User: The bacterial major cold shock protein CspA presents exposed aromatic rings bordered by charged side chains. How can a nanobody cover the greasy rings while accommodating the charges?

Target: MKRGEVKIFDNKKGFGFITCEGEDLFVHYSDIDKDGFKALYPKQIVEFDRIDAPRGPQAINVKIVE

Starting nanobody: QVQLVESGGRLVQTGGSLRLSCAASGDTSNTYFMGWFRQAPGKEREFVAAILVSSGTTYYADSVAGRFTISRDNAKNTVALQMNSLKPEDTAIYYCAALVRRGDTEFDSYWGQGTQVTVSS

Modelled complex:
Amino acid sequence: MKRGEVKIFDNKKGFGFITCEGEDLFVHYSDIDKDGFKALYPKQIVEFDRIDAPRGPQAINVKIVE
Amino acid sequence: QVQLVESGGRLVQTGGSLRLSCAASGDTSNTYFMGWFRQAPGKEREFVAAILVSSGTTYYADSVAGRFTISRDNAKNTVALQMNSLKPEDTAIYYCAALVRRGDTEFDSYWGQGTQVTVSS
């Protein structure tokens, strides 16, 4: 489980990026672990699992902490 | 203030290869990300691949990882998608997308008009 900060999320297109330890991780709407409205906003603190190869660095199981 | 123009979509056979290109013009100096999305008939638009401008880091959807490769030519401000081992399931309109930074937390998103890729069995 890692902790990072939302850099941008396009709520209409359903994707964005989380910054963690100097790395930008792609996040898709479907990987947000939240009931109801699945949205992220800049500066929010999130916890997530990081995945990589073969898809590149992405965040899954994303939960808003702050 | 950014325009994206896709090219290269056409009919190809299963197992074939195709290279899509996207040219960005206008106020492109603060481009954060460029990428590709696709939409098949009756389906939602889905993510395909992306590349970050600053680091060159690439990202792929599970369905295309290992088959598609995104690349960027910084000098020409173009992004390409090399598509190998094409399957009928890859049939879609492919859209180029860009995120351009406007401020610390502000980005504008831009989309191209799309280019049709059809993969015959």

Reply: In the starting model, its CDR loops and framework cover target Phe15, Phe17 and Phe26 and reach charged target residues such as Lys7 and Asp24. All structures and outcomes here are computed, with no experiment behind them. Numbering is sequential along each chain, not an antibody scheme. Each round mutates the current lead, initially this nanobody, and is judged against it.

User: Is the prediction a gain, a loss or no change from p.Tyr32His?

Reply: A loss. Binder Tyr32 in CDR1 rests against target Lys7 and Phe17 and hydrogen-bonds to target Asp24. The shorter histidine only grazes all three. Some CDR3 contacts also go, including the salt bridge from binder Asp104 to target Lys43.

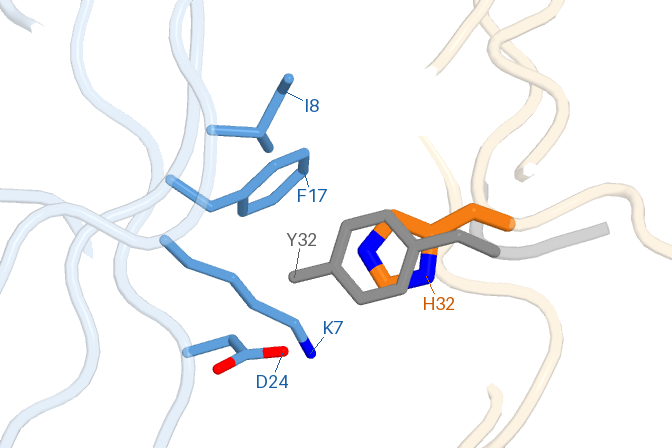
Mutation p.Tyr32His, with the old side chain gray, the new one orange, and target Lys7, Ile8, Phe17 and Asp24 blue. In every panel, a dashed line is a polar contact in that particular model; the text goes by what most predictions agree on, which may be fewer bonds.

User: Is predicted binding lost with p.Phe107Arg?

Reply: Yes, it declines sharply. Binder Phe107 in CDR3 lies against target Lys7 and Ile8, and with arginine no reliable complex emerges. A positive charge probably sits poorly beside a lysine and a hydrophobic isoleucine.

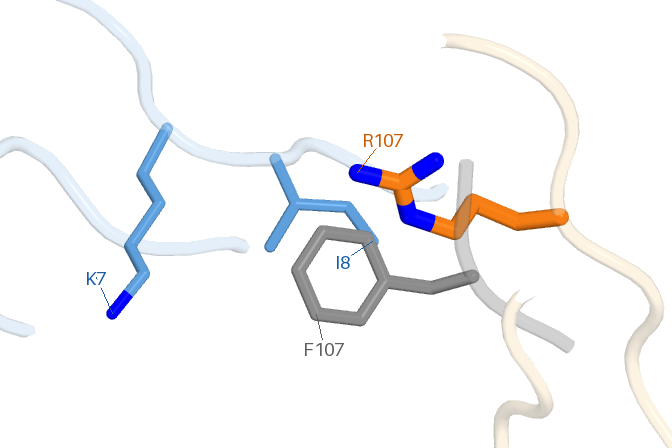
Mutation p.Phe107Arg beside target Lys7 and Ile8.

User: Would you expect p.Ser109Lys to loosen the binder's hold?

Reply: Yes, the predicted hold loosens greatly. Binder Ser109 in CDR3 hydrogen-bonds to target Asp10. Lysine could in principle pair with that acid, yet the variant cannot be placed with confidence. Its length, or repulsion from target Lys13, may be responsible.

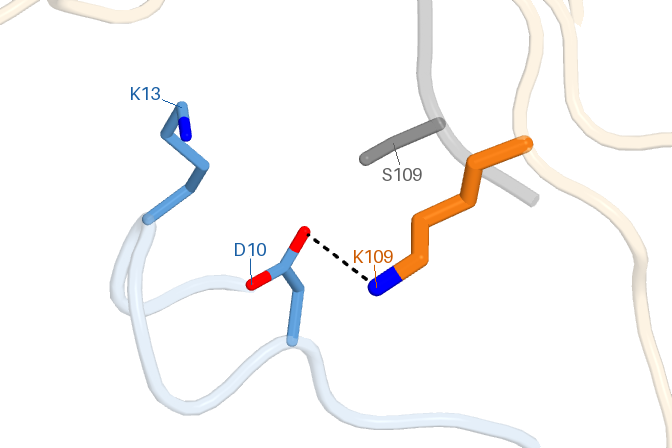
Mutation p.Ser109Lys with target Asp10 and Lys13.

User: Does p.Phe33Leu make this a better binder in the model?

Reply: No, a far worse one. Binder Phe33 in CDR1 meets the rings of target Phe15 and Phe17. Leucine is still hydrophobic, but it yields no dependable binding geometry, so there are no new contacts to explain the loss.

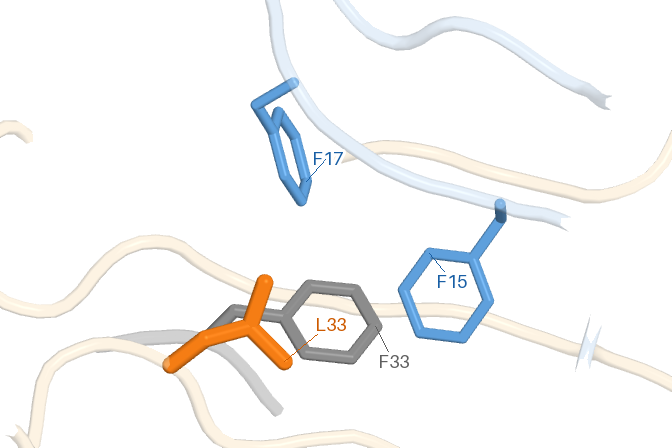
Mutation p.Phe33Leu with target Phe15 and Phe17.

User: Is the p.Phe33His variant a weaker or stronger partner?

Reply: Apparently neither, by prediction. Histidine touches target Phe15 and Phe17 as phenylalanine does, suggesting that a smaller, more polar ring is tolerated. The current lead keeps Phe33.

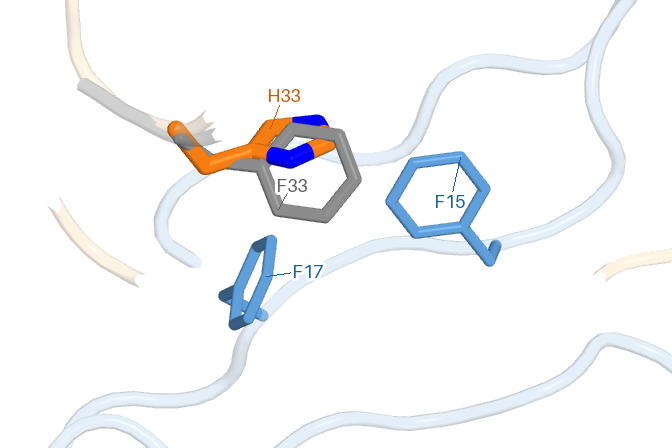
Mutation p.Phe33His beside target Phe15 and Phe17.

User: Gain, loss or no change from p.Phe107Trp?

Reply: Essentially no predicted change. The larger ring preserves the contacts with target Lys7 and Ile8. Elsewhere, binder Leu99 parts from target Phe15, and binder Thr105 from target Pro42 and Lys43, without an evident net cost. The mutation is not kept.

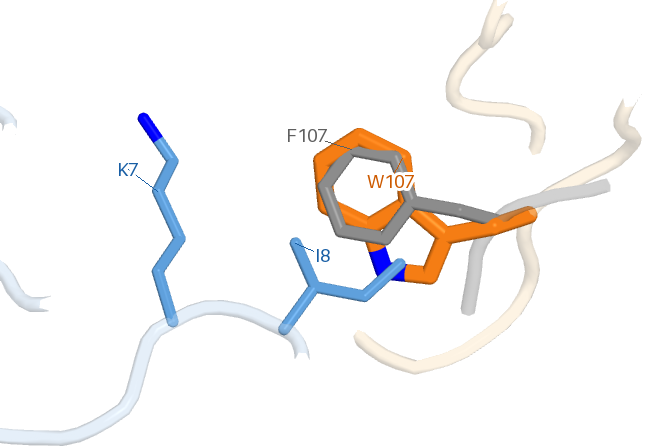
Mutation p.Phe107Trp with target Lys7 and Ile8.

User: Is binding lost with p.Tyr32Ala?

Reply: Yes, predicted binding falls steeply. Alanine has neither the ring that meets target Lys7 and Phe17 nor the hydroxyl for target Asp24. Removing both probably explains why the model finds no convincing arrangement.

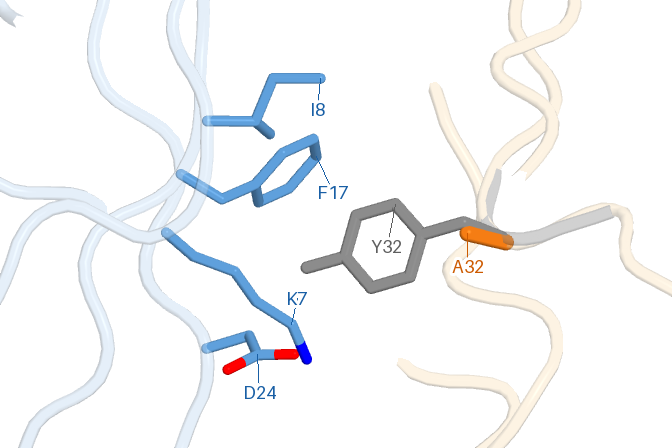
The p.Tyr32Ala variant laid onto the earlier design's pose, with target Lys7, Ile8, Phe17 and Asp24.

User: Would you expect p.Tyr32Leu to loosen the hold?

Reply: Yes, it loosens in the model. Leucine settles against target Ile8 and gives up tyrosine's contacts with target Lys7, Phe17 and Asp24. Hydrophobic bulk alone seems a poor substitute for a long ring with a polar tip.

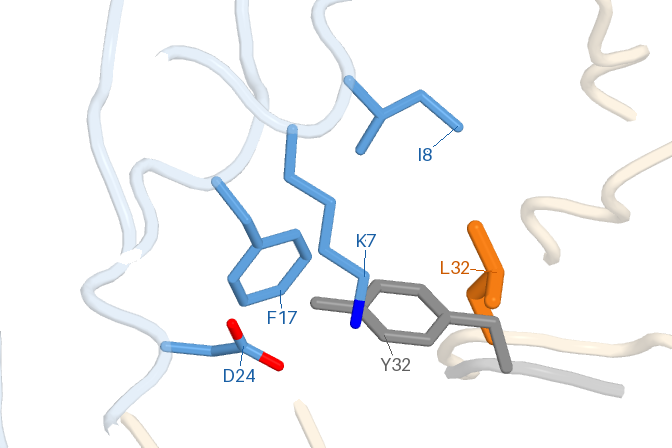
Mutation p.Tyr32Leu among target Lys7, Ile8, Phe17 and Asp24.

User: Does p.Phe107Asn make a better binder?

Reply: No, it is predicted to be much worse. The binder's placement becomes uncertain. A small polar amide presumably cannot replace the broad surface that phenylalanine offers to target Ile8 and the hydrocarbon stem of target Lys7.

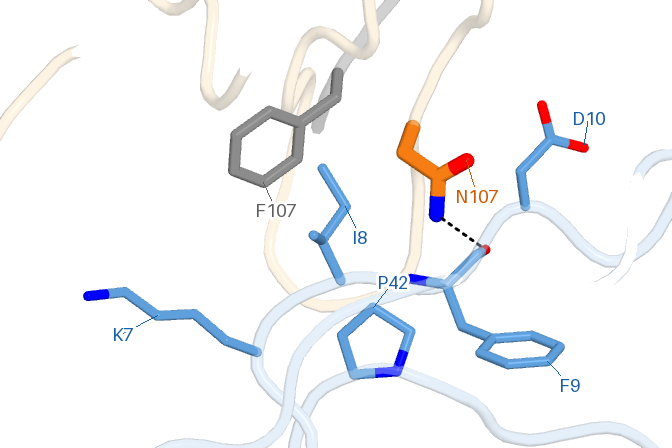
Mutation p.Phe107Asn with target Lys7, Ile8, Phe9, Asp10 and Pro42.

User: Is the p.Leu52Arg variant a weaker or stronger partner?

Reply: Far weaker, the prediction suggests. Binder Leu52 in CDR2 nestles against target Phe17 and Asp24. Although arginine could complement the aspartate, no trustworthy complex results. The spot may need compact nonpolar packing more than an opposite charge.

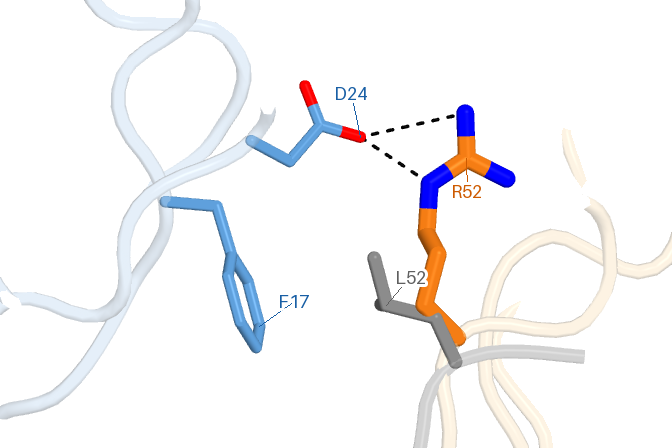
Mutation p.Leu52Arg beside target Phe17 and Asp24.

User: Gain, loss or no change from p.Phe107Tyr?

Reply: No appreciable change is predicted. Tyrosine stays against target Ile8, though it no longer lies on target Lys7. An aromatic ring appears to be enough here. The starting nanobody remains the current lead.

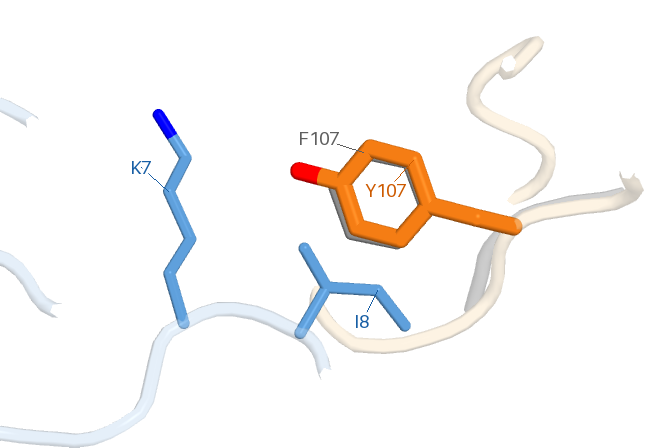
Mutation p.Phe107Tyr with target Lys7 and Ile8.

User: Is binding lost with p.Phe33Ser?

Reply: No, predicted binding improves, and this variant becomes the current lead. Serine keeps the contact with target Phe17 and drops the one with target Phe15. The contacts do not explain the gain, but this CDR1 position evidently does not require a ring.

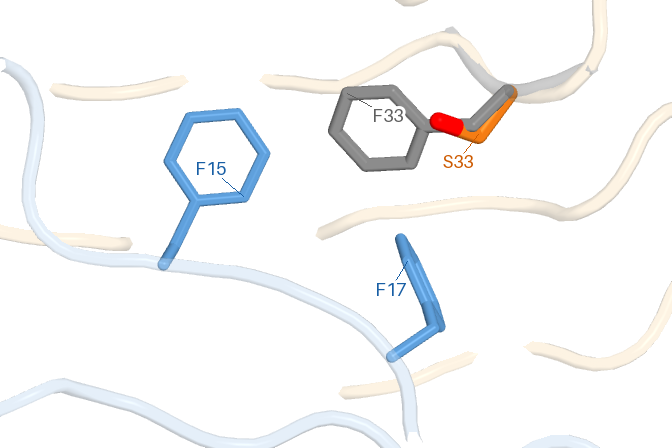
Mutation p.Phe33Ser with target Phe15 and Phe17.

User: Would you expect p.Ser33Met to loosen the hold?

Reply: No, the modelled hold tightens, and Met33 is carried forward in the current lead. Methionine reaches target Phe15 as well as Phe17. Its flexible, unbranched chain may fit against those rings more comfortably than a rigid ring or branched leucine, while covering more than serine can.

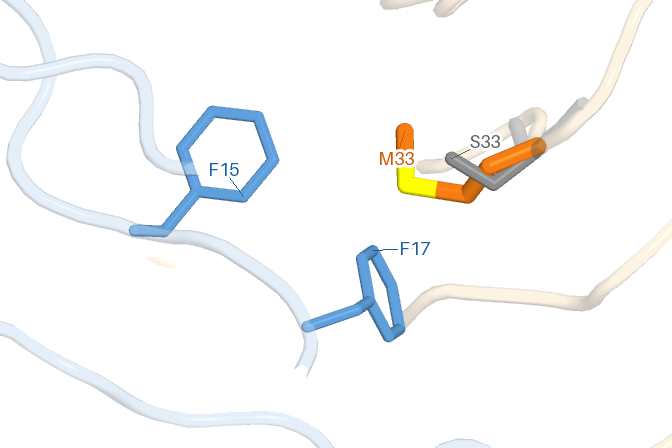
Mutation p.Ser33Met beside target Phe15 and Phe17.

User: With binder Met33 in place, does p.Phe107Tyr make a better binder?

Reply: No, it is predicted to be about the same. As in the earlier round, tyrosine retains the contact with target Ile8 and loses that with target Lys7. The added hydroxyl brings no apparent benefit, so the current lead keeps Phe107.

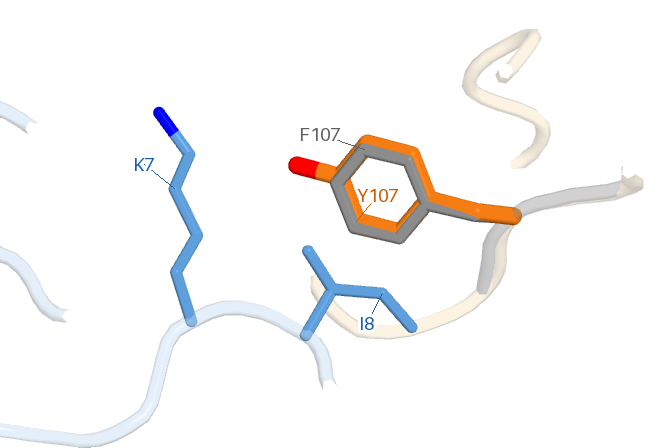
Mutation p.Phe107Tyr beside target Lys7 and Ile8.

User: Is the p.Tyr59Glu variant a weaker or stronger partner?

Reply: Much weaker, as computed. Binder Tyr59 in CDR2 contacts target Phe17, Leu25, Phe26 and Pro57 and hydrogen-bonds to the backbone of target Asp24. With glutamate the docking is unreliable, plausibly because a charge replaces a ring in largely nonpolar surroundings.

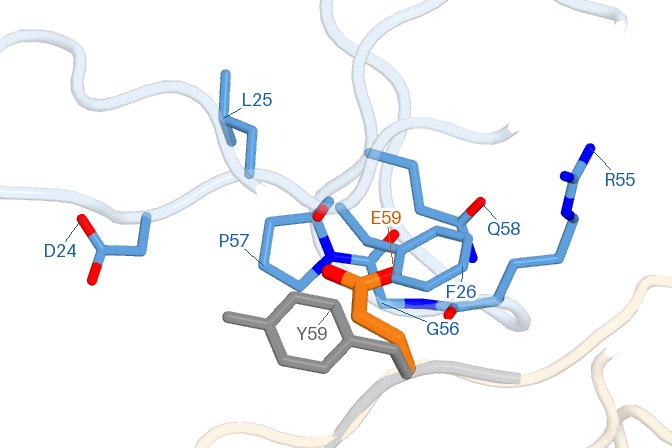
The p.Tyr59Glu variant laid onto the earlier design's pose, with target residues including Asp24, Leu25, Phe26 and Pro57.

User: Gain, loss or no change from p.Leu99Val?

Reply: A predicted loss. In the current lead, Leu99 of CDR3 presses on target Phe15 and Phe17. Valine, one carbon shorter, merely brushes target Ile8 and Phe15, so reach seems to matter. Binder Arg45 also no longer sits near the like charge of target Lys13, but any relief does not compensate.

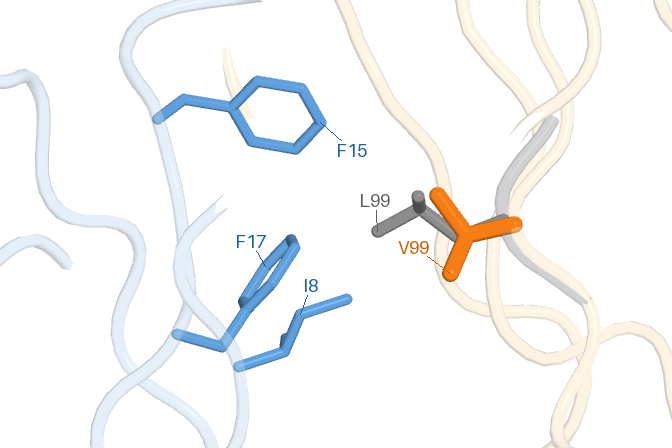
Mutation p.Leu99Val with target Ile8, Phe15 and Phe17.

User: Is binding lost with p.Tyr59Met?

Reply: Yes, a large decline is predicted. The model cannot settle on a complex. Methionine is hydrophobic, but it lacks tyrosine's flat face and the hydroxyl that bonds to the backbone of target Asp24. Either absence could matter, and this round does not separate them.

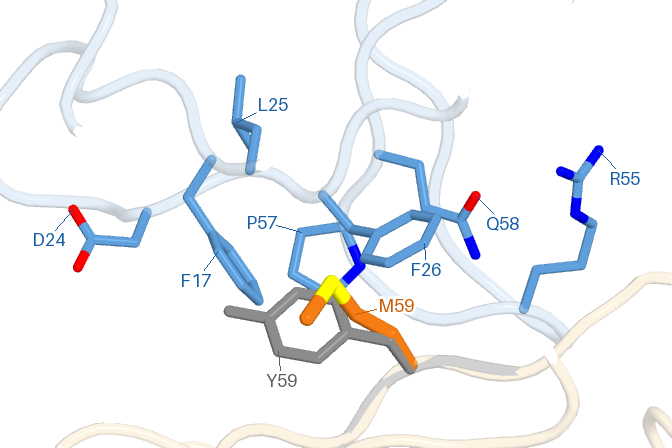
The p.Tyr59Met variant laid onto the earlier design's pose, with target residues including Phe17, Asp24, Phe26 and Pro57.

User: Would you expect p.Tyr32Pro to loosen the hold?

Reply: Yes, severely, according to the prediction. No credible placement remains. Proline removes the side chain that engages target Lys7, Phe17 and Asp24, and its constrained backbone may also distort CDR1.

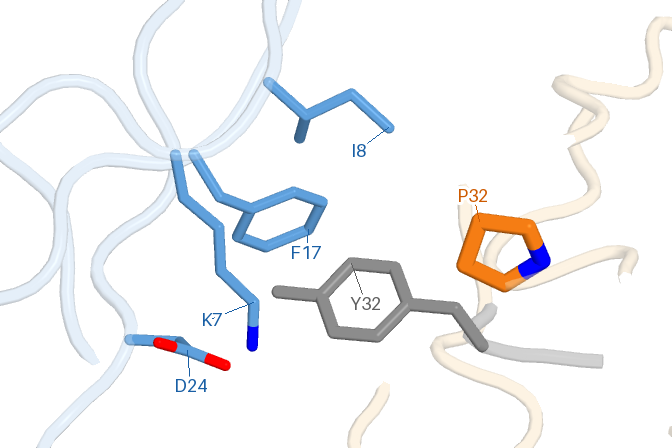
Mutation p.Tyr32Pro with target Lys7, Ile8, Phe17 and Asp24.

User: Does p.Phe107Leu make a better binder?

Reply: No, a far worse one in the model. Leucine touches target Ile8 but not Lys7, while binder Leu99 loses target Phe17 and binder Thr105 loses target Lys43. Tyrosine gives up the same lysine contact harmlessly, so the missing aromatic ring is the likelier cause.

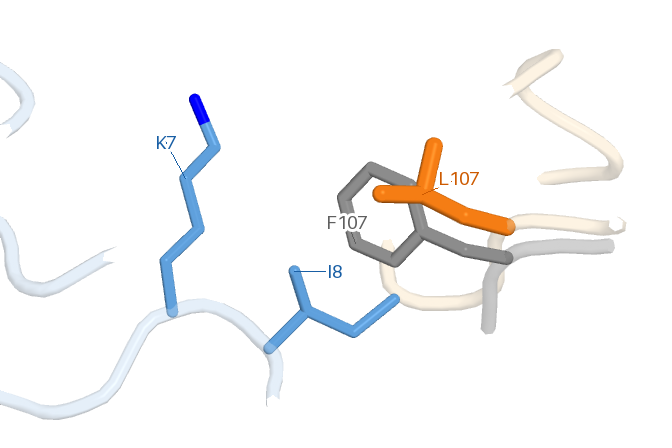
Mutation p.Phe107Leu with target Lys7 and Ile8.

User: Which design comes out best overall?

Reply: The one carrying p.Phe33Met, reached by way of serine. It is predicted to be far better than the start, although confidence in its modelled interface is only moderate.

Final nanobody: QVQLVESGGRLVQTGGSLRLSCAASGDTSNTYMMGWFRQAPGKEREFVAAILVSSGTTYYADSVAGRFTISRDNAKNTVALQMNSLKPEDTAIYYCAALVRRGDTEFDSYWGQGTQVTVSS

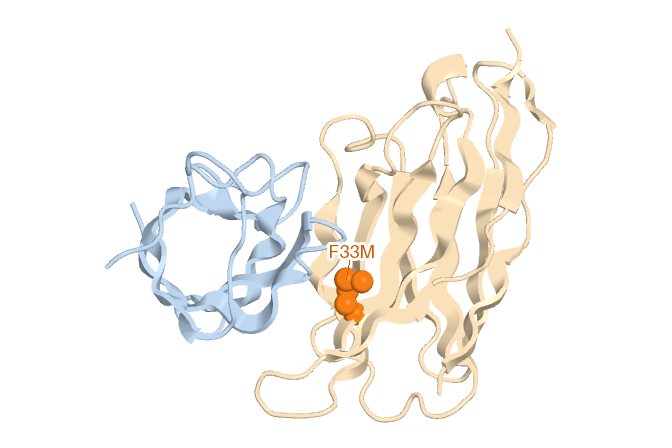
The whole final complex, with the target pale blue, the binder pale orange and the changed binder side chain, Met33, as orange spheres.

User: What does this target want from a binder?

Reply: The predictions favor well-fitted nonpolar cover over target Phe15 and Phe17, supplied by binder Met33, Leu52 and Leu99. At binder position 33, shape seems to count for more than hydrophobicity: methionine does best, serine beats both rings tried, and leucine fares worst.

They also favor tyrosines at binder positions 32 and 59, each combining ring packing with a hydrogen bond to target Asp24. Binder position 107 prefers an aromatic ring against target Ile8, with phenylalanine, tyrosine and tryptophan about equal. Framework contacts, such as binder Phe47 on target Phe26, extend the interface, but their importance is untested.

On these predictions, avoid replacing either tyrosine, shortening binder Leu99 or removing the ring at 107. Be wary of new charges too: those tried at binder positions 52, 59, 107 and 109 all bring large predicted losses, even where an opposite charge lies nearby on the target.